The target is ubiquitin-conjugating enzyme E2 1 from flowering plants, a protein that carries activated ubiquitin. The site runs from its first helix across the exposed face of its beta sheet to its C-terminal helix, mixing hydrophobic patches with charged edges.

Target sequence: MSTPARKRLMRDFKRLQQDPPAGISGAPQDNNIMLWNAVIFGPDDTPWDGGTFKLSLQFSEDYPNKPPTVRFVSRMFHPNIYADGSICLDILQNQWSPIYDVAAILTSIQSLLCDPNPNSPANSEAARMYSESKREYNRRVRDVVEQSWTAD

Starting design, a 92-residue helical minibinder: SRERREVEQFTLFVLALMLEEELNEVRRIRRSLSYREIYRGIQEMRRDGRDFTWSEEEGEDFFDFEEFSMSKIKKKRREILELLRRMQRRKR

Folding the sequences together gives this model.
């Protein structure tokens, strides 16, 4: 009936509900423990402040031996986030470890928002602005923060 | 403040819980309510013996059985939607 991946995801859900990291929430979609919605709140005292950014996580039956596929659903502007919402982050790729759970994944992504990695550019325009014109970069970030508030 | 933090936690919980088809309505309702109005609704839910989170009373059986957990998630979603709709109607 329940697979090892599904049992692990129920444990991850339990931890996320009972001890949520600040500014992070996530839940499985109806009748599909393998597909989750998540939300990351932009950290205080950053250009991301007040943003509510939605993500999707797609797990496989190899979880936690393989990472999930994680994408931002909200529109983003960030050096390490591709136009399609996919994320250039080492723990989702070659530095994955089965010890990471859903809370750790989301916390790492939240940390990435305010601490871009220059060695993993996914959006060259964002990477260039980040290095050359912080004021323009912050303005573009504030645009996506405002977009995160408005429903489509 | 404590009120602000609870409203923000509620908002994150709700946005993660709702399905794509419900998000437009939820965001619309959320934009129409002040922090104080949402906090009041949270307090009313707690006064009725409920909470927007899953309590320890639902804990161990809830997380041990996938079908039971999914049933509880659906129930919580409906309860939150009804709460939000009630808050919006009360404004009028």

Nothing here is measured in a lab: the structures are predictions, and each effect is judged from the modelled interface.

## Round 1: positions 12, 13 and 19

The binder takes Leu12 to Lys, Phe13 to Tyr and Leu19 to Tyr, and computed binding drops sharply. The variant cannot be placed reliably, so only the old contacts offer clues. Binder Leu12 sits against target Gly23, Val39 and Phe41, binder Phe13 grazes the surface, and binder Leu19 rests on target Asp30. Burying a lysine in the hydrophobic patch is a plausible cause, though not isolated here.

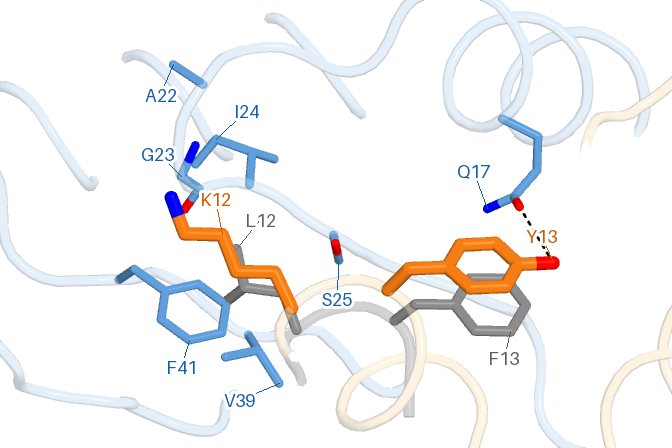
Leu12 to Lys and Phe13 to Tyr, old side chains gray and new ones orange, with target residues including Gln17, Val39 and Phe41 in blue. Here and below, any dashes link polar atoms that lie close in one sampled model; the description keeps to bonds found in a majority of the models.

## Round 2: positions 8 and 77

With Glu8 to His and Arg77 to Gln, predicted affinity is far lower, and the start remains the running best. There, binder Glu8 lies against target Phe41 and binder Arg77 forms a salt bridge with target Asp30. Glutamine cannot supply that charge, but with two edits and no trustworthy new pose, the blame cannot be divided.

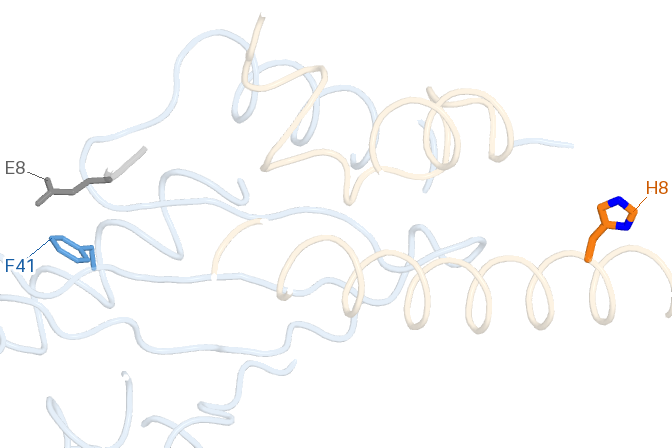
Glu8 to His beside target Phe41, with the variant superimposed on the earlier pose.

## Round 3: position 54

Trp54 to Phe makes the design more likely to bind, by the model, and is carried forward. Both rings, on a binder loop, contact Phe13 and Gln17 of the target's first helix. Since the partners are unchanged, the smaller ring may simply fit them more comfortably.

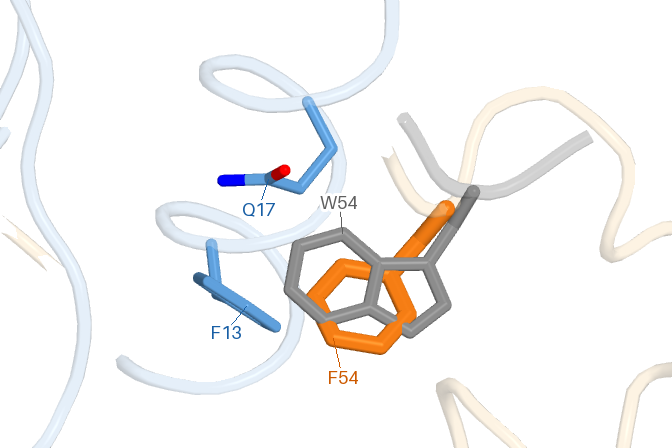
Trp54 to Phe with target Phe13 and Gln17.

## Round 4: position 59

Gly59 to Phe sends computed binding up and joins the running best. The glycine, in binder helix 4, has no lasting contact, whereas the ring reaches target Phe13, Lys14 and Gln17. Binder Phe63 gives up its contacts with the first two, so position 59 probably covers this patch better. Replacing glycine may also steady the helix.

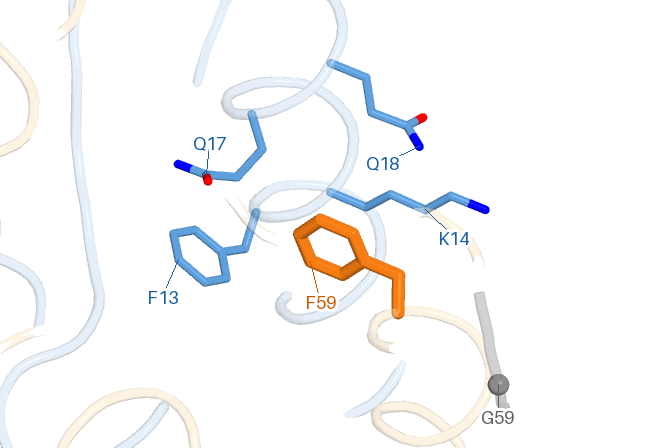
Gly59 to Phe with target Phe13, Lys14, Gln17 and Gln18, the old binder superimposed on the new pose.

## Round 5: positions 19 and 53

Leu19 to Tyr with Thr53 to Ala leaves predicted affinity about level, and neither is kept. The tyrosine adds hydrogen bonds to target Asp30 and a contact with target Gln29, while the alanine largely loses the threonine's contact with target Gln17. A gain and a loss may cancel, or both may matter little.

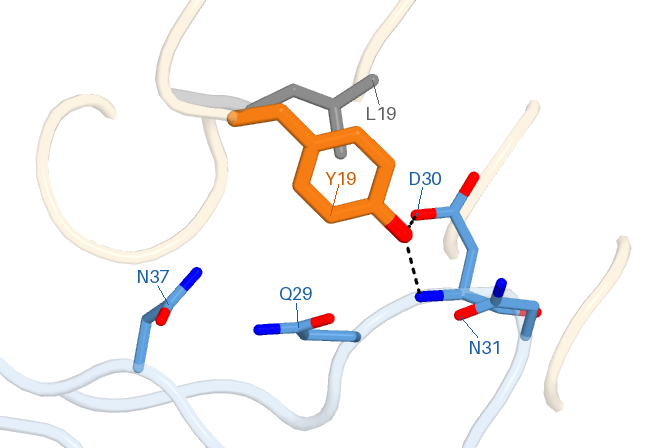
Leu19 to Tyr with target Gln29, Asp30, Asn31 and Asn37.

## Round 6: position 31

After Arg31 to Tyr, the design is far less likely to bind, by the model, and the edit is dropped. The arginine, in binder helix 2, only brushes target Trp149, and the variant has no dependable pose. So light a contact does not explain so large a loss.

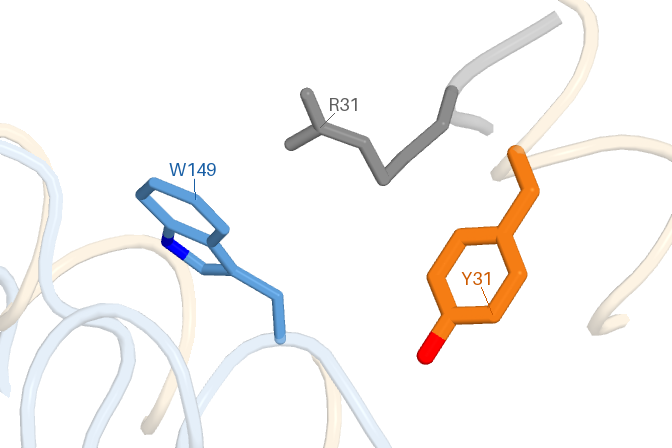
Arg31 to Tyr near target Trp149, with the variant overlaid on the earlier pose.

## Round 7: positions 24, 30 and 53

Asn24 to Arg, Arg30 to Leu and Thr53 to Leu together raise computed binding, and all are kept. Binder Leu53 holds the threonine's contact with target Gln17, while binder Arg24 and Leu30 only skim the target's C-terminal end. Nearby, binder Arg27 gains contacts with target Trp149 and Ala151, and binder Arg31 forms a salt bridge with target Glu146. Helix 2 seems better seated, though no single edit can take the credit.

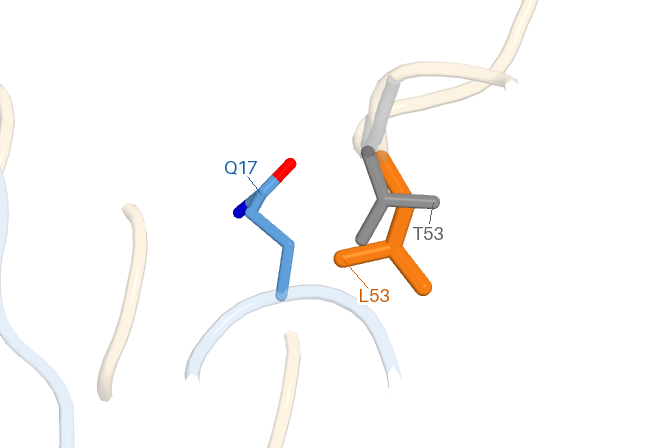
Thr53 to Leu beside target Gln17.

## Round 8: positions 9, 27 and 74

The edits are Gln9 to Ile, Arg27 to Tyr and Lys74 to His; predicted affinity hardly moves, and the running best stands. The isoleucine still meets target Pro20. The tyrosine stays on target Trp149 but loses the arginine's hydrogen bond to the target Ala151 backbone, while the histidine adds one to target Asp30. It looks like an even trade.

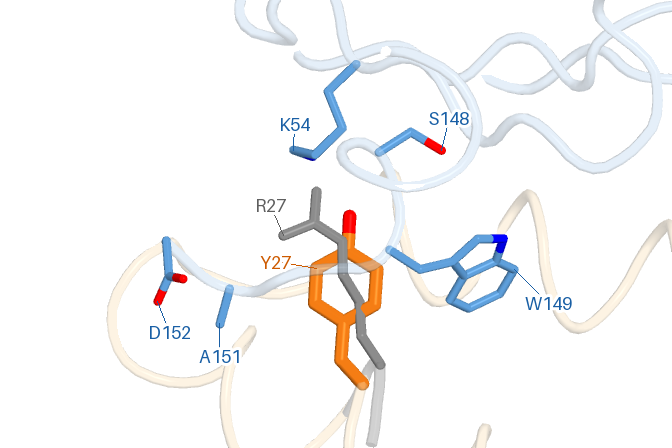
Arg27 to Tyr with target Lys54, Trp149, Ala151 and their neighbours.

## Round 9: positions 16, 63 and 66

Combining Ala16 to Asn, Phe63 to Glu and Glu66 to Pro brings computed binding down, so the set is discarded. The asparagine gains a hydrogen bond to the target Ala27 backbone, and the new glutamate loses the ring's contacts with target Met10 and Lys14. The proline forfeits a salt bridge with target Arg6 and may disturb binder helix 5, making it a reasonable suspect.

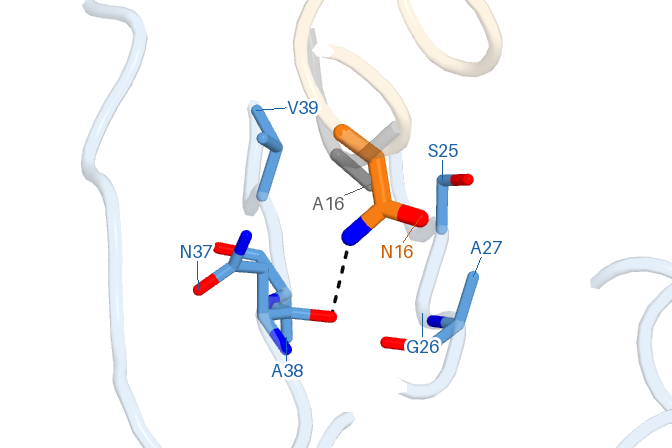
Ala16 to Asn over target Ser25 through Ala27 and Asn37 through Val39.

## Round 10: position 66

Glu66 to Asp is about as likely to bind as the running best, by the model, and glutamate stays. The shorter acid still pairs with target Arg6, suggesting that charge matters more than reach here.

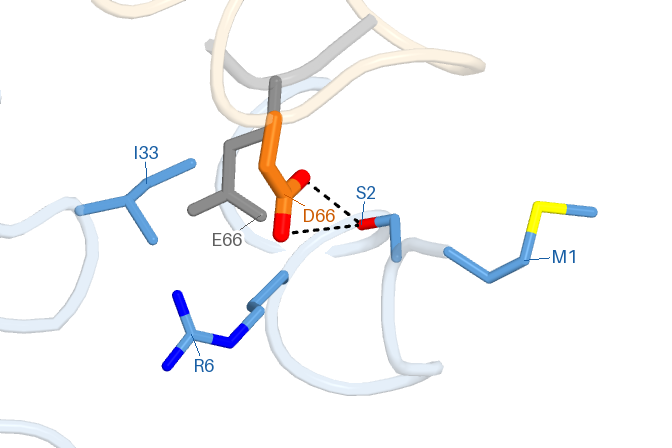
Glu66 to Asp with target Met1, Ser2, Arg6 and Ile33.

## Round 11: positions 16 and 54

Ala16 to Tyr and Phe54 to Tyr give much lower predicted affinity and are set aside. No convincing complex emerges. Binder Ala16 lies close against target Ser25 and Gly26, where a tyrosine may not fit. The added hydroxyl at binder position 54, beside target Phe13 and Gln17, could also contribute.

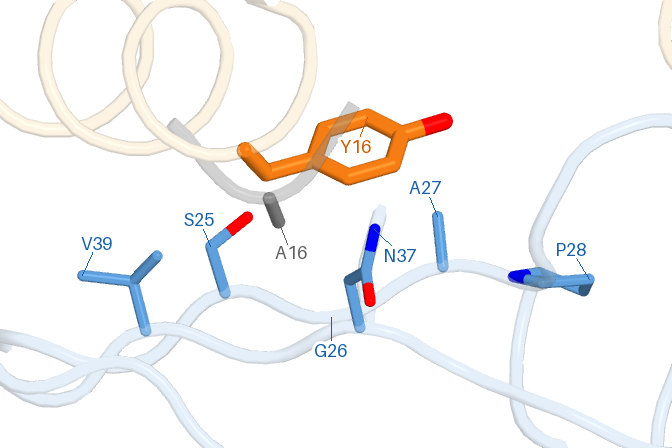
Ala16 to Tyr with target residues including Ser25, Gly26, Asn37 and Val39.

## Round 12: position 74

With Lys74 to Tyr, computed binding holds steady, and the lysine is retained. Its hydrogen bond to target Asn31 disappears in the variant, and the tyrosine only grazes target Asp30, so that bond appears dispensable.

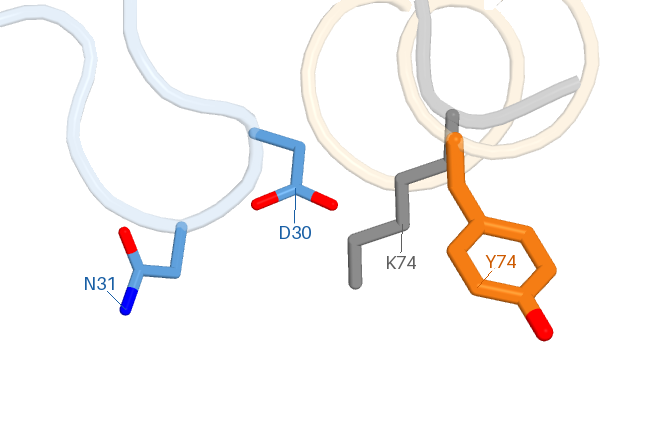
Lys74 to Tyr near target Asp30 and Asn31.

## Round 13: positions 16 and 63

Pairing Ala16 to Ile with Phe63 to Glu gives higher predicted affinity and a new running best. The isoleucine keeps the alanine's contacts and spreads onto target Ala27, Asn37, Ala38 and Val39, while the glutamate all but leaves the interface. Broader hydrophobic cover of the sheet may help, but the whole pose shifts too. Because Phe63 to Glu also appears in round 9, that loss more likely comes from the other edits there.

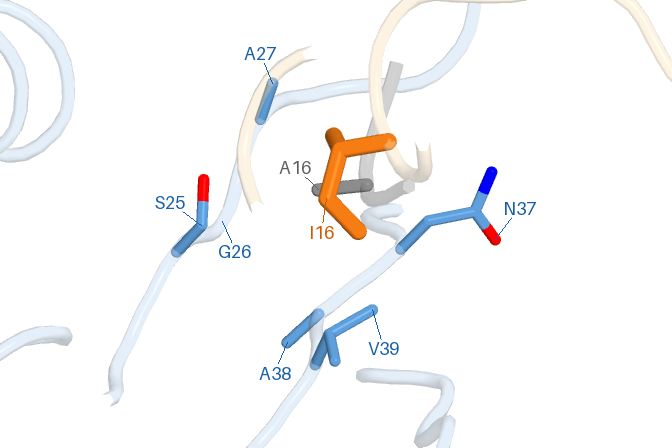
Ala16 to Ile over target Ser25 through Ala27 and Asn37 through Val39.

## Round 14: positions 11, 12 and 16

Thr11 to Ile, Leu12 to Ala and Ile16 to Ala come together; computed binding goes up, and all are carried forward. Binder position 11, previously without a stable partner, now reaches target Phe41 and Trp149. Both alanines cover less than their predecessors, with Ala12 on target Val39 and Ala16 on target Ser25, Gly26 and Ala38. Binder Arg4 gains a salt bridge with target Asp49. Shrinking both side chains together may let helix 1 settle closer to the sheet.

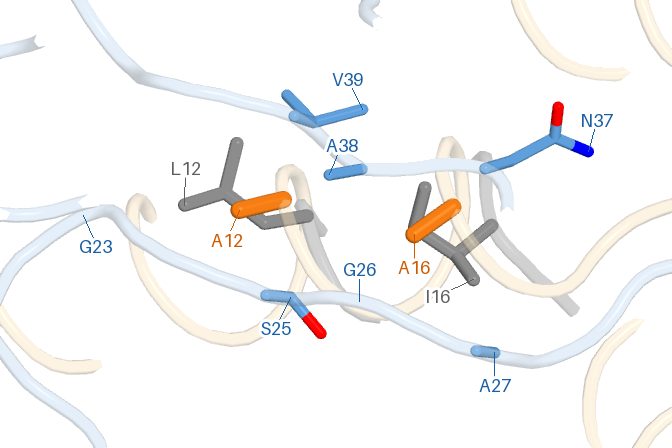
Ile16 to Ala and Leu12 to Ala with target residues including Ser25, Gly26, Ala38 and Val39.

## Round 15: position 53

Leu53 to Phe makes the design less likely to bind, by the model, so leucine stays. It nestles against target Gln17 and Pro20, whereas the ring scarcely reaches Gln17, and neighbouring binder Phe54 loses its backbone hydrogen bond to that residue. The rigid ring probably unsettles the loop.

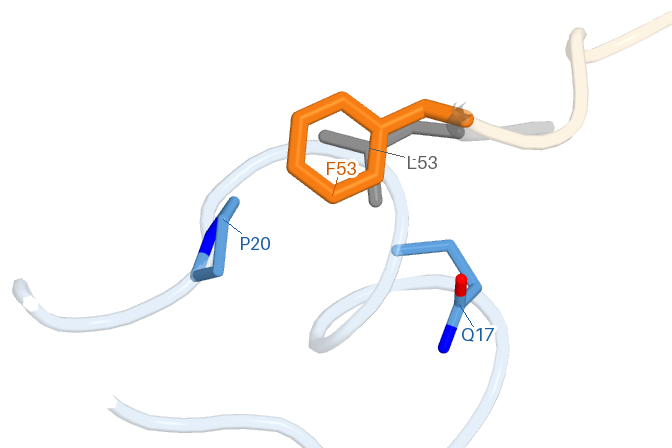
Leu53 to Phe with target Gln17 and Pro20.

## Round 16: position 66

On changing Glu66 to Met, computed binding falls steeply, and the edit is rejected. Methionine keeps the contact with target Ile33 but cannot form the salt bridge with target Arg6. Taken with the aspartate and proline variants, this argues for a negative charge here.

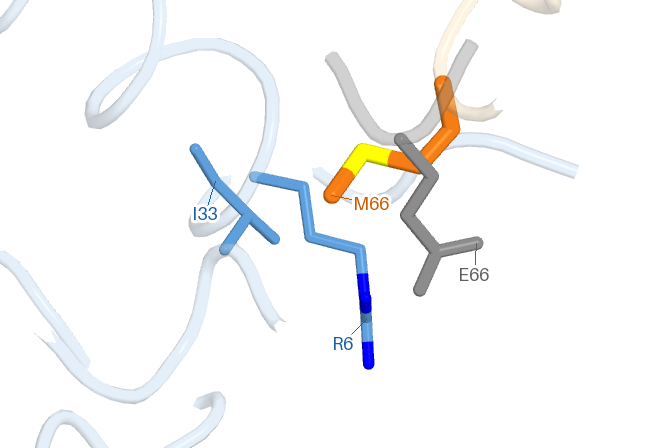
Glu66 to Met with target Arg6 and Ile33.

## Round 17: positions 11, 20 and 67

Ile11 to Thr, Glu20 to Asp and Glu67 to Asp leave predicted affinity essentially unchanged and are not adopted. The threonine keeps target Phe41 but loses target Trp149, binder Asp20 preserves a salt bridge with target Lys54, and binder position 67 has no steady partner either way. This hints that isoleucine is not the main source of the gain in round 14.

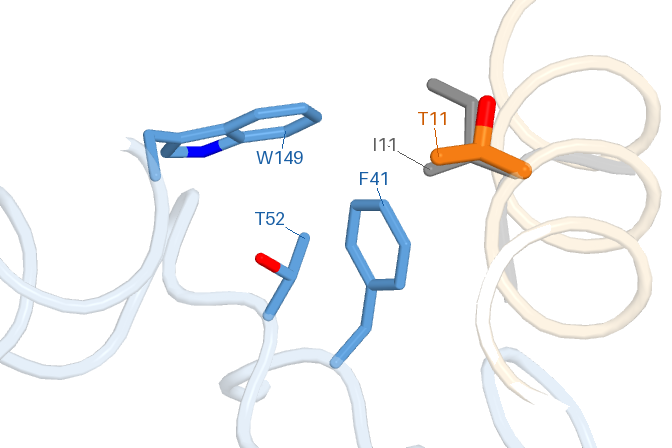
Ile11 to Thr with target Phe41, Thr52 and Trp149.

## Round 18: position 4

Arg4 to Tyr lowers predicted affinity, and the running best is unchanged. The arginine forms salt bridges with target Asp44 and Asp49, which the neutral tyrosine merely skims. Losing that charge pairing is the likely cost.

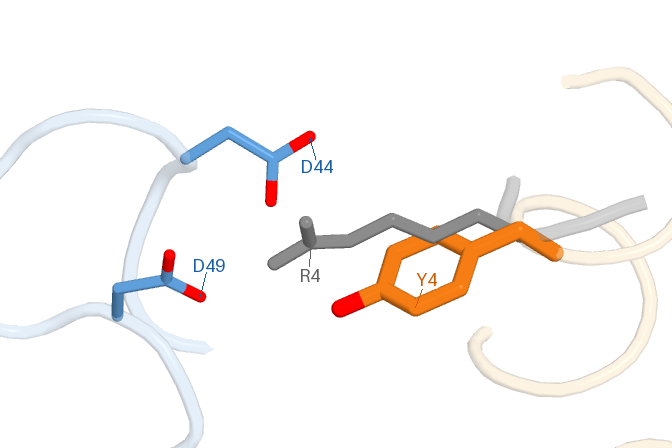
Arg4 to Tyr with target Asp44 and Asp49.

## What the target wants

The best design overall is that of round 14, with a confidently modelled interface and predicted affinity far above the start.

Final sequence: SRERREVEQFIAFVLALMLEEELREVRRILRSLSYREIYRGIQEMRRDGRDFLFSEEEFEDFEDFEEFSMSKIKKKRREILELLRRMQRRKR

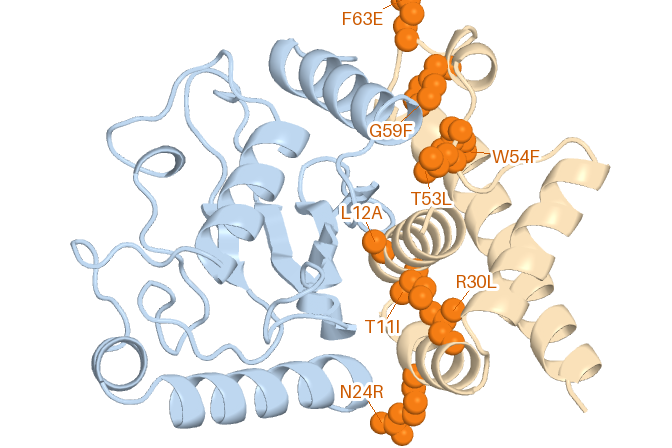
The whole final complex, target pale blue and binder pale orange, with side chains that differ from the start as orange spheres.

The predictions favor hydrophobic cover of the target's first helix around Phe13, Lys14 and Gln17. Phenylalanines at binder positions 54 and 59 each have support from a single edit, and leucine suits position 53 better than phenylalanine. Binder Phe65, Phe68 and Ile73 extend this cover, though they are untested.

Against the sheet, the favored combination is alanine at binder positions 12 and 16, although isoleucine at 16 also fares well alongside Leu12. Around the edges, the predictions favor complementary charges: arginine at binder position 4 for target Asp44 and Asp49, and an acid at 66 for target Arg6. Binder Arg31, which ends up paired with target Glu146, is also worth keeping, as, less certainly, are binder Arg77 for target Asp30 and an acid at 20 for target Lys54.

Binder position 74 appears tolerant, as do 11, 19 and 27 in combined edits. The model disfavors removing the charge at binder positions 4, 31 or 66 and, on evidence from grouped edits only, placing lysine at 12 or tyrosine at 16.